The target was an anti-sigma factor antagonist from Cyanobacteriota, and the binder was an antibody Fv. The site covered a strand near the target's N-terminus, with neighbouring loops and helices.

Target sequence: MEVKEKLQIFRLTGLLDAFSEPTFRKVVSDHIEAGPSHVVLDLSTIDFIDSSGLGALVQVTKLSQNKQGSVQIVTNPRVTQTVKLVRLEKFLHLHNSLAEAIAAADAE

Starting Fv: VH: QVQLQQSGPRLVRPSQTLSLTCAISGDSVSSTGAIWSWIRQSPSRGLEWLGRTFYSYRWRNDYAVSVKSRITVNPDTSRNQFTLQLNSVTPEDTALYYCARAPFYGIVDTQNPFEYWGQGTLVTVSS VL: QSALTQPASVSGSPGQSITISCTGTSSDIGRYNSVNWYQQHPDKAPKVLLYEVSKRPSGVSSRFSGSKSGNTASLTISGLQAEDQADYHCSSYAVEEPNVFGGGTKLTVL

The two are predicted to dock like this:
């Protein structure tokens, strides 16, 4: 039984919105291209997310999937509420703790 | 060119508070592109990251588990500096203290390397 | 006690290659690619040598290379030179705090 060797974890802080999402998308996408394609995004300390931020999460998730990887998200109440409002909860894999997100990424 | 100039006492008695200051030139302590850290070095423990402050929508702090109960790192925007306070010191806190700057990309915290360092302040904790 | 384990000392002769290891856990080096290496000459602050496991800043010689496998990162110095005699420190992002250092390695050039 082999444990998945490579996982990347990114902690996000501040606002994930139209102003910040290009930086988020560039940094994470560059790392997925150059390294492991299984990713945990820790959004637990994000203060706000809008539709541009959600779009960036979708784009990063699709990039990871195209490289045979996965994206797991550590959420908070605000992020969960926004994701559910636009009905993305089936596509974005939300977890209430970093430990749960890591376990899910390892099981992929 | 970013430069970091440290100041503060070099001798502190046990149980007192160690206070150090890092003055910044060539950048702003409130820059959204920087993380400001304190790091110390001793022969027995090598380099030891202590804590940081940075601005991302609001001021944020992270502290090393080993000192979390005793440490505070604060920005001072009016003087363009940041400070270290370490309470209840013991002789084991004797070390060469550095302040340092790492880049920050706004939203993603990947702990980039420390590219700029202060000159170092050797602090001795003894009676 | 350092969070990451490095050998206390390593030595080599001019022209040889040497490798310095940095061993952590699945909660740091095993999880993150934010692994950095620093070179420190006596009485000076550390200087960035490598970042993100293997990337070199401008001005750092290609004789310095980095890699990792599992929970161990490695710094390799090829074509060893006298000026490479220094202390070498690794660091990594960790689950519980954003930066942990190794204990440091003193490199002696014979």
């Amino acid at each position: 039984m082999e444990v998945k060797e490579k996982l990347q974890i990114f902690r996000l802080t501040g606002l994930l919105d139209a102003f910040s999402e290009p930086t988020f998308r560039k940094v994470v996408s560059d790392h997925i291209e150059a390294g492991p394609s299984h990713v945990v995004l820790d959004l637990s300390t994000i203060d706000f997310i809008d539709s541009s931020g959600l779009g960036a999460l979708v784009q990063v998730t699709k990039l990871s999937q195209n490289k045979q990887g996965s994206v797991q998200i550590v959420t908070n109440p605000r992020v969960t509420q926004t994701v559910k409002l636009v009905r993305l909860e089936k596509f974005l894999h939300l977890h209430n703790s970093l430990a749960e997100a890591i376990a899910a990424a390892d099981a992929e | 060119q970013v430069q970091l100039q440290q100041s503060g006492p070099r001798l502190v008695r046990p149980s007192q508070t160690l206070s150090l200051t890092c003055a910044i030139s060539g950048d702003s302590v409130s820059s959204t592109g920087a993380i400001w850290s304190w790091i110390r070095q001793s022969p027995s423990r090598g380099l030891e990251w202590l804590g940081r402050t940075f601005y991302s929508y609001r001021w944020r702090n992270d502290y090393a588990v080993s000192v979390k109960s005793r440490i505070t790192v604060n920005p001072d925007t009016s003087r363009n500096q940041f400070t270290l306070q370490l309470n209840s010191v013991t002789p084991e806190d004797t070390a060469l203290y550095y302040c340092a700057r790492a880049p920050f990309y706004g939203i993603v915290d990947t702990q980039n390397p420390f590219e700029y360092w202060g000159q170092g302040t050797l602090v001795t904790v003894s009676s | 006690q350092s969070a990451l384990t490095q050998p206390a000392s390593v030595s080599g002769s001019p022209g040889q290659s040497i490798t310095i290891s940095c061993t952590g856990t699945s909660s740091d080096i095993g999880r993150y690619n934010s692994v950095n290496w620093y070179q420190q000459h006596p009485d000076k602050a550390p200087k960035v040598l490598l970042y993100e496991v293997s990337k070199r800043p401008s001005g750092v010689s290609s004789r310095f290379s980095g890699s990792k496998s599992g929970n161990t990162a490695s710094l390799t110095i090829s074509g060893l030179q006298a000026e490479d005699q220094a202390d070498y420190h690794c660091s990594s992002y960790a689950v519980e705090e954003p930066n942990v250092f190794g204990g440091g390695t003193k490199l002696t050039v014979l």

All structures were computed, and each substitution's effect was inferred from a predicted complex rather than measured. Numbering is sequential along each chain. Binder residues are marked HC (heavy chain) or LC (light chain), and unmarked residues are the target's.

At the start, CDR-H3 made backbone hydrogen bonds to R11 and T13, with hydrophobic side chains between the strand and the helix bearing F24. CDR-H2 met the loops around T13 and D47, and CDR-L1 lay against I9.

## Round 1: HC V108Y

It seemed that HC V108Y left predicted affinity far lower than in the starting design, which remained the template (the best design so far). The valine had rested against F10, F24 and V27. The tyrosine variant could not be placed reliably, perhaps because its ring was too large for the space between strand and helix.

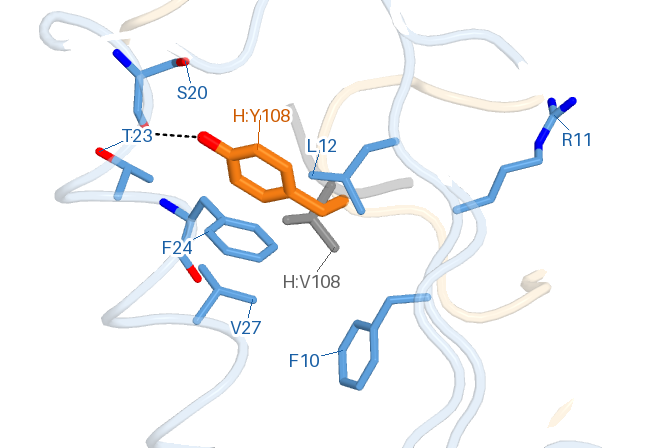
HC V108Y, with the old side chain gray, the new one orange and target residues including F10, F24 and V27 blue. Each close-up shows one of several predicted models, with close polar atoms joined by dashes; the text follows the consensus of the predictions, so the two can differ.

## Round 2: HC I107H and HC V108D

When HC I107H and HC V108D were introduced into the template, predicted binding declined sharply. The isoleucine had occupied a largely hydrophobic patch including L12, L16, F24 and I46, and no trustworthy complex emerged afterwards. Burying polar or charged groups there was probably costly, though neither substitution could be blamed individually.

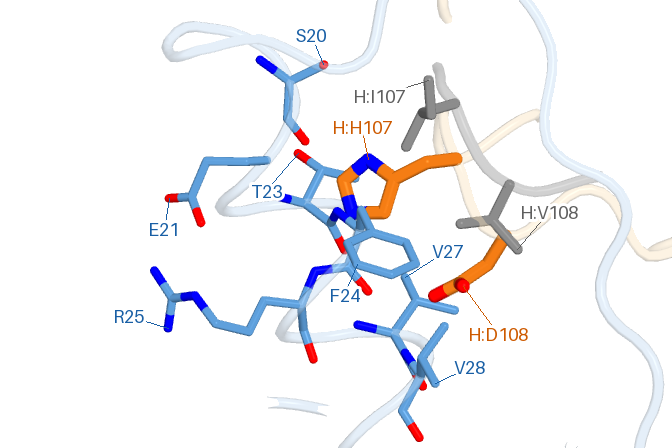
HC I107H and HC V108D overlaid on the template's pose, near T23, F24 and V27.

## Round 3: HC I107V and LC R31M

The variant with HC I107V and LC R31M was predicted to bind more avidly than the template. The smaller valine touched less of the patch but kept L12, F24 and the backbone bond to T13, while HC V108 lost V27. In CDR-L1, methionine exchanged arginine's contacts with L7 and I9 and its salt bridge to D106 for hydrophobic contact with L98 and I102. Either substitution might have supplied the gain, and both entered the template.

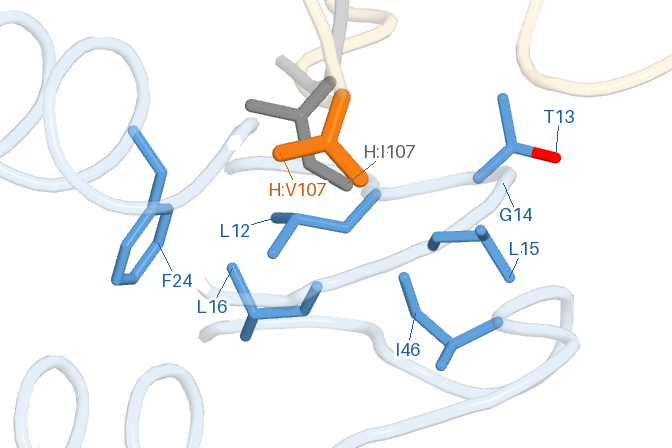
HC I107V among L12, T13, L16, F24 and I46.

## Round 4: HC V107W

Predicted affinity after HC V107W was reduced, so valine stayed. Tryptophan preserved the backbone bond to T13 but lay against S20 and T23 instead of L12 and F24, and HC V108 also lost F24. The bulky indole apparently could not settle into the patch.

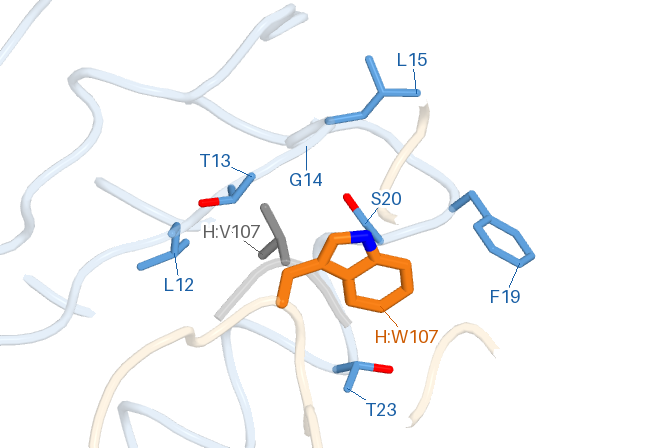
HC V107W with L12, T13, S20 and T23.

## Round 5: HC S56T and LC E52D

In the variant with HC S56T and LC E52D, modelled binding was about as strong as in the template, which was retained. In CDR-H2, serine had only grazed T13 and G14, and threonine similarly grazed G14 and L15. In CDR-L2, the shorter aspartate lost glutamate's hydrogen bond to H31, suggesting that this bond contributed little.

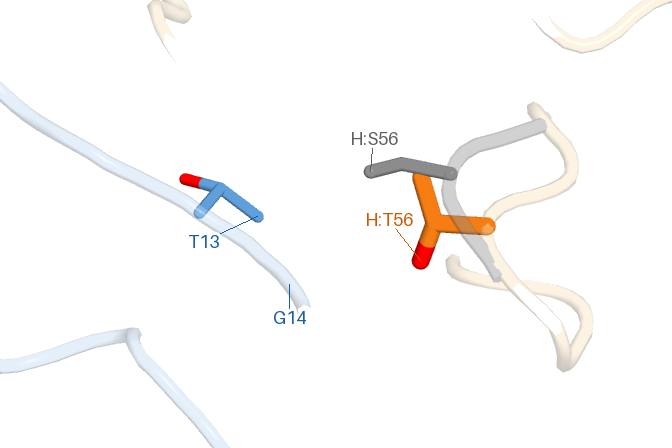
HC S56T beside T13 and G14.

## Round 6: HC D109F

HC D109F appeared to leave computed affinity much lower. The aspartate had hydrogen-bonded to R11 backbone to backbone, and the variant had no dependable placement. Phenylalanine can make the same backbone bond, so added bulk or the loss of negative charge near R11 was a likelier cause.

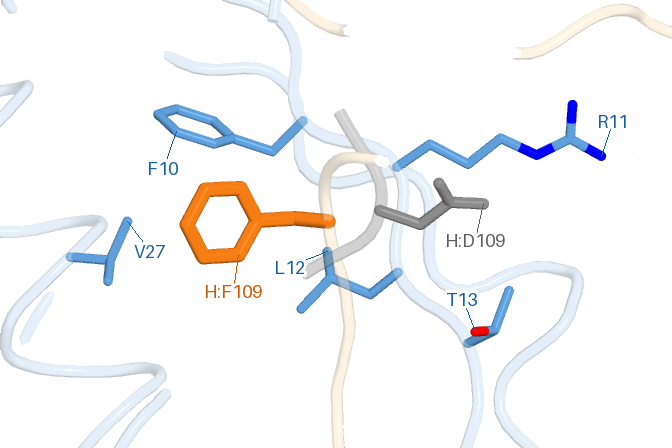
HC D109F near F10, R11 and L12.

## Round 7: HC V107N

When HC V107N went into the template, predicted binding fell steeply. Valine had packed against L12, T13 and F24, whereas the variant's position was too uncertain to assign contacts. An amide needs hydrogen-bond partners, which leucine and phenylalanine side chains cannot supply, so polarity was the plausible problem.

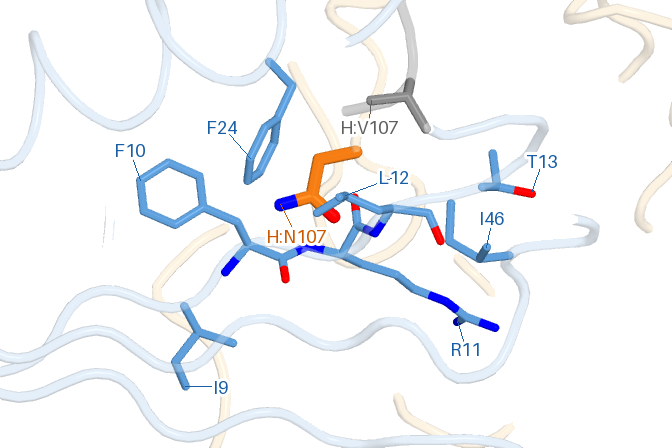
HC V107N superimposed on the template's pose, with L12, T13 and F24.

## Round 8: HC Y57R and HC D109P

The variant with HC Y57R and HC D109P was expected to bind far less avidly than the template. The CDR-H2 tyrosine had covered L15, and the aspartate had paired with the backbone of R11. With no reliable model of the new complex, this round alone could not separate the two effects.

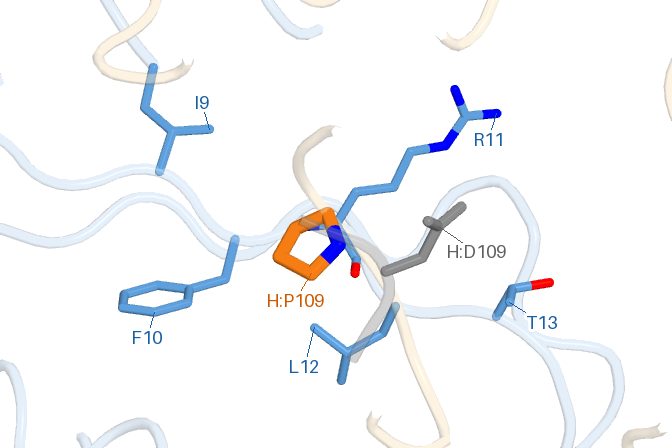
HC D109P overlaid on the template's pose, alongside I9 through T13.

## Round 9: HC D109P

Computed affinity after HC D109P alone was greatly reduced, again without a convincing arrangement. Proline lacks a backbone NH and restricts loop geometry, either of which could have disrupted pairing with R11. It was sufficient to account for the previous drop, leaving the effect of HC Y57R unknown.

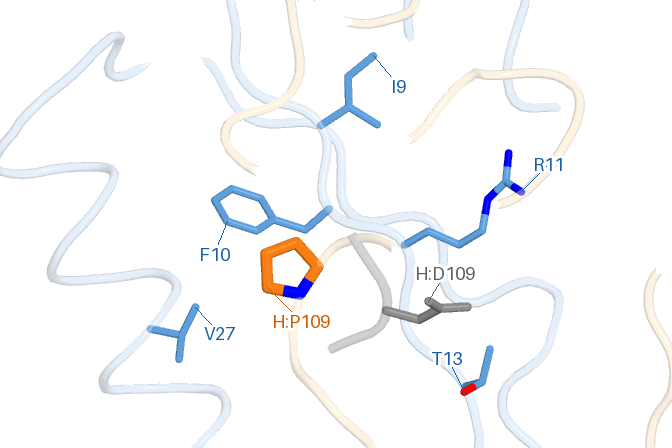
HC D109P near F10, R11 and T13.

## Round 10: HC S56R

In the HC S56R variant, predicted binding was stronger than in the template, and the substitution was carried forward. Arginine only brushed T13 and G14, as serine had, along with D47. Elsewhere, HC V108 gained contact with F10 and LC V95 with L98, while LC E52 lost its bond to H31 and LC Y93 its packing against R11. Attraction to D47 may have helped, but the contacts offered no clear explanation.

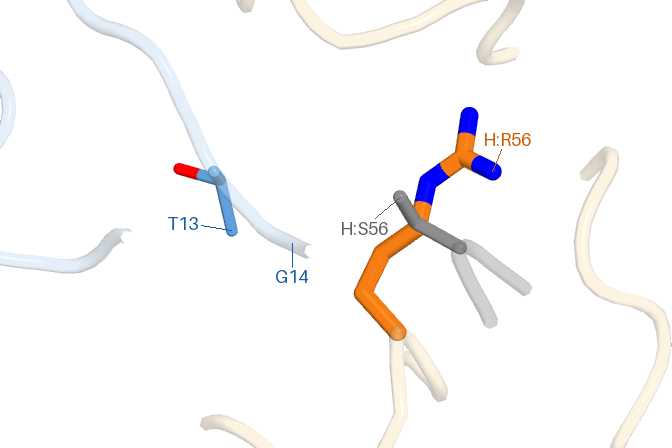
HC S56R beside T13 and G14.

## Round 11: HC V107T

It seemed that HC V107T left predicted affinity far lower. Valine had contacted L12, T13, S20 and F24, and the variant could not be positioned with confidence. Threonine has nearly valine's shape, with a hydroxyl replacing a methyl, so this pointed to a need for nonpolar character as well as suitable size.

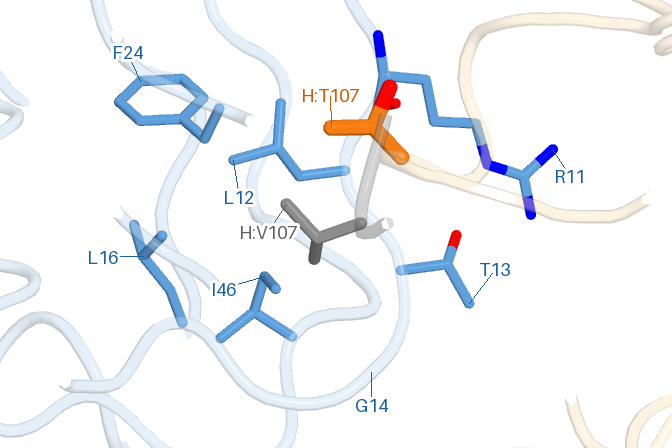
HC V107T laid onto the template's pose, with L12, T13 and F24.

## Round 12: LC G30I

When LC G30I was introduced, modelled binding declined heavily. Glycine had scarcely reached L7, while isoleucine packed against I9 in a shifted complex. HC contacts formed with G14 and R11, but LC M31 lost a contact with I9, LC N33 its hydrogen bond to Q8, and HC V108 its contact with F10. Accommodating a branched side chain in CDR-L1 probably displaced more useful interactions.

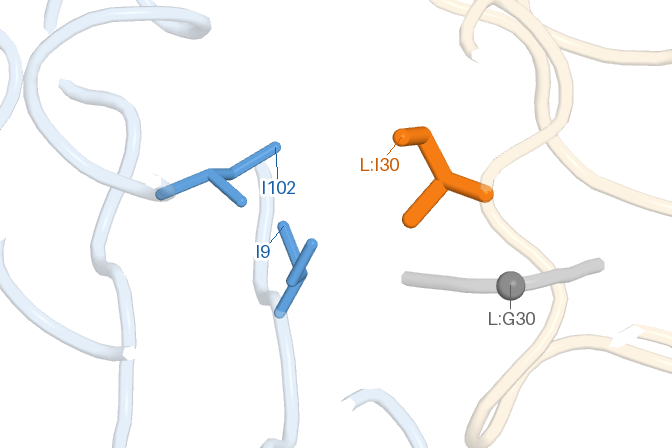
LC G30I near I9 and I102, with the template laid onto the variant's pose.

## Round 13: HC R58K

Predicted affinity after HC R58K was much reduced. The CDR-H2 arginine had packed against D47 and formed a salt bridge with it, whereas lysine hardly reached it. Some packing appeared elsewhere, but HC V108 lost F10, LC V95 lost L98 and LC Y93 lost a hydrogen bond to R11. Positive charge alone apparently could not replace arginine's reach and guanidinium geometry.

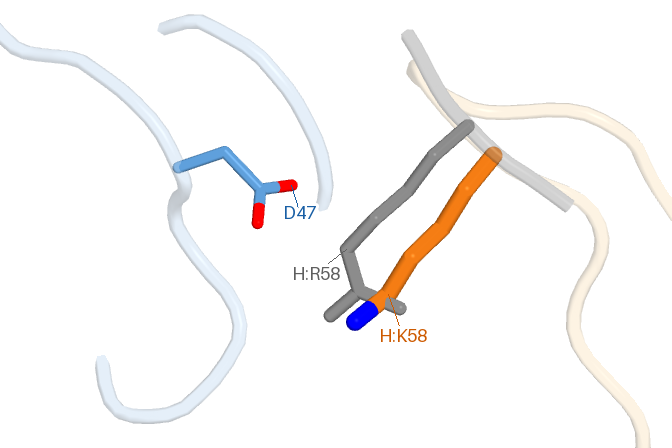
HC R58K beside D47.

## Round 14: HC F104H and LC Y32F

In the variant with HC F104H and LC Y32F, computed binding was far weaker than in the template. Histidine skimmed T13 as phenylalanine had, and the CDR-L1 ring stayed against I9 without its hydroxyl. HC D109 gained packing against R11, while LC Y93 lost its hydrogen bond there. These modest changes neither explained the size of the drop nor singled out a substitution.

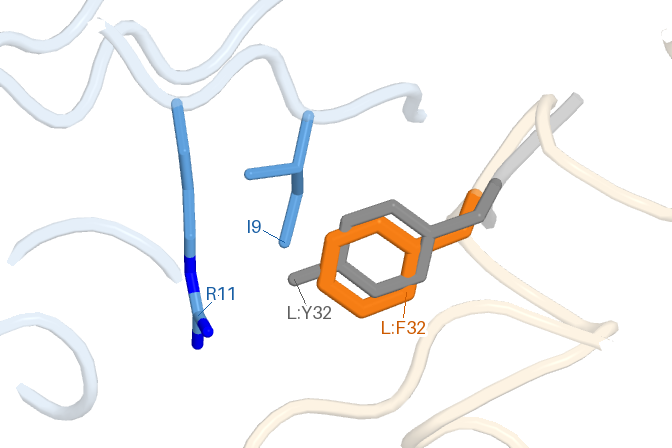
LC Y32F with I9 and R11.

## The resulting design

The best design came from round 10 and carried HC I107V, LC R31M and HC S56R. It was predicted to bind far better than the start, with moderate confidence in the modelled interface.

Final Fv: VH: QVQLQQSGPRLVRPSQTLSLTCAISGDSVSSTGAIWSWIRQSPSRGLEWLGRTFYRYRWRNDYAVSVKSRITVNPDTSRNQFTLQLNSVTPEDTALYYCARAPFYGVVDTQNPFEYWGQGTLVTVSS VL: QSALTQPASVSGSPGQSITISCTGTSSDIGMYNSVNWYQQHPDKAPKVLLYEVSKRPSGVSSRFSGSKSGNTASLTISGLQAEDQADYHCSSYAVEEPNVFGGGTKLTVL

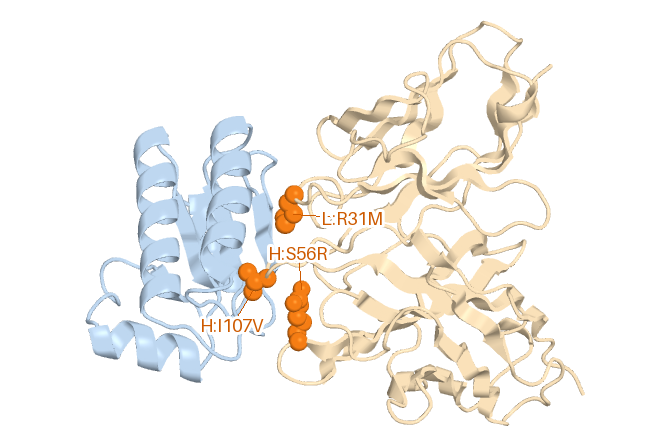
The final complex, with the target pale blue, the binder pale orange and the side chains changed from the start as orange spheres.

In CDR-H3, the predictions favored compact hydrophobic side chains at HC 107 and HC 108, against F10, L12 and F24, with backbone bonds from HC V107 to T13 and HC D109 to R11. In CDR-H2, they favored arginine at HC 56 and HC 58, the latter bridging to D47 alongside the untested HC R60. The preferred light chain kept glycine at LC 30, with LC M31 now against V3 and I9, LC Y32 against I9 and LC Y93 hydrogen-bonded to R11.

The predictions argued against polar residues at HC 107, large aromatics anywhere from HC 107 to HC 109, proline at HC 109, isoleucine at LC 30 and even the conservative lysine at HC 58.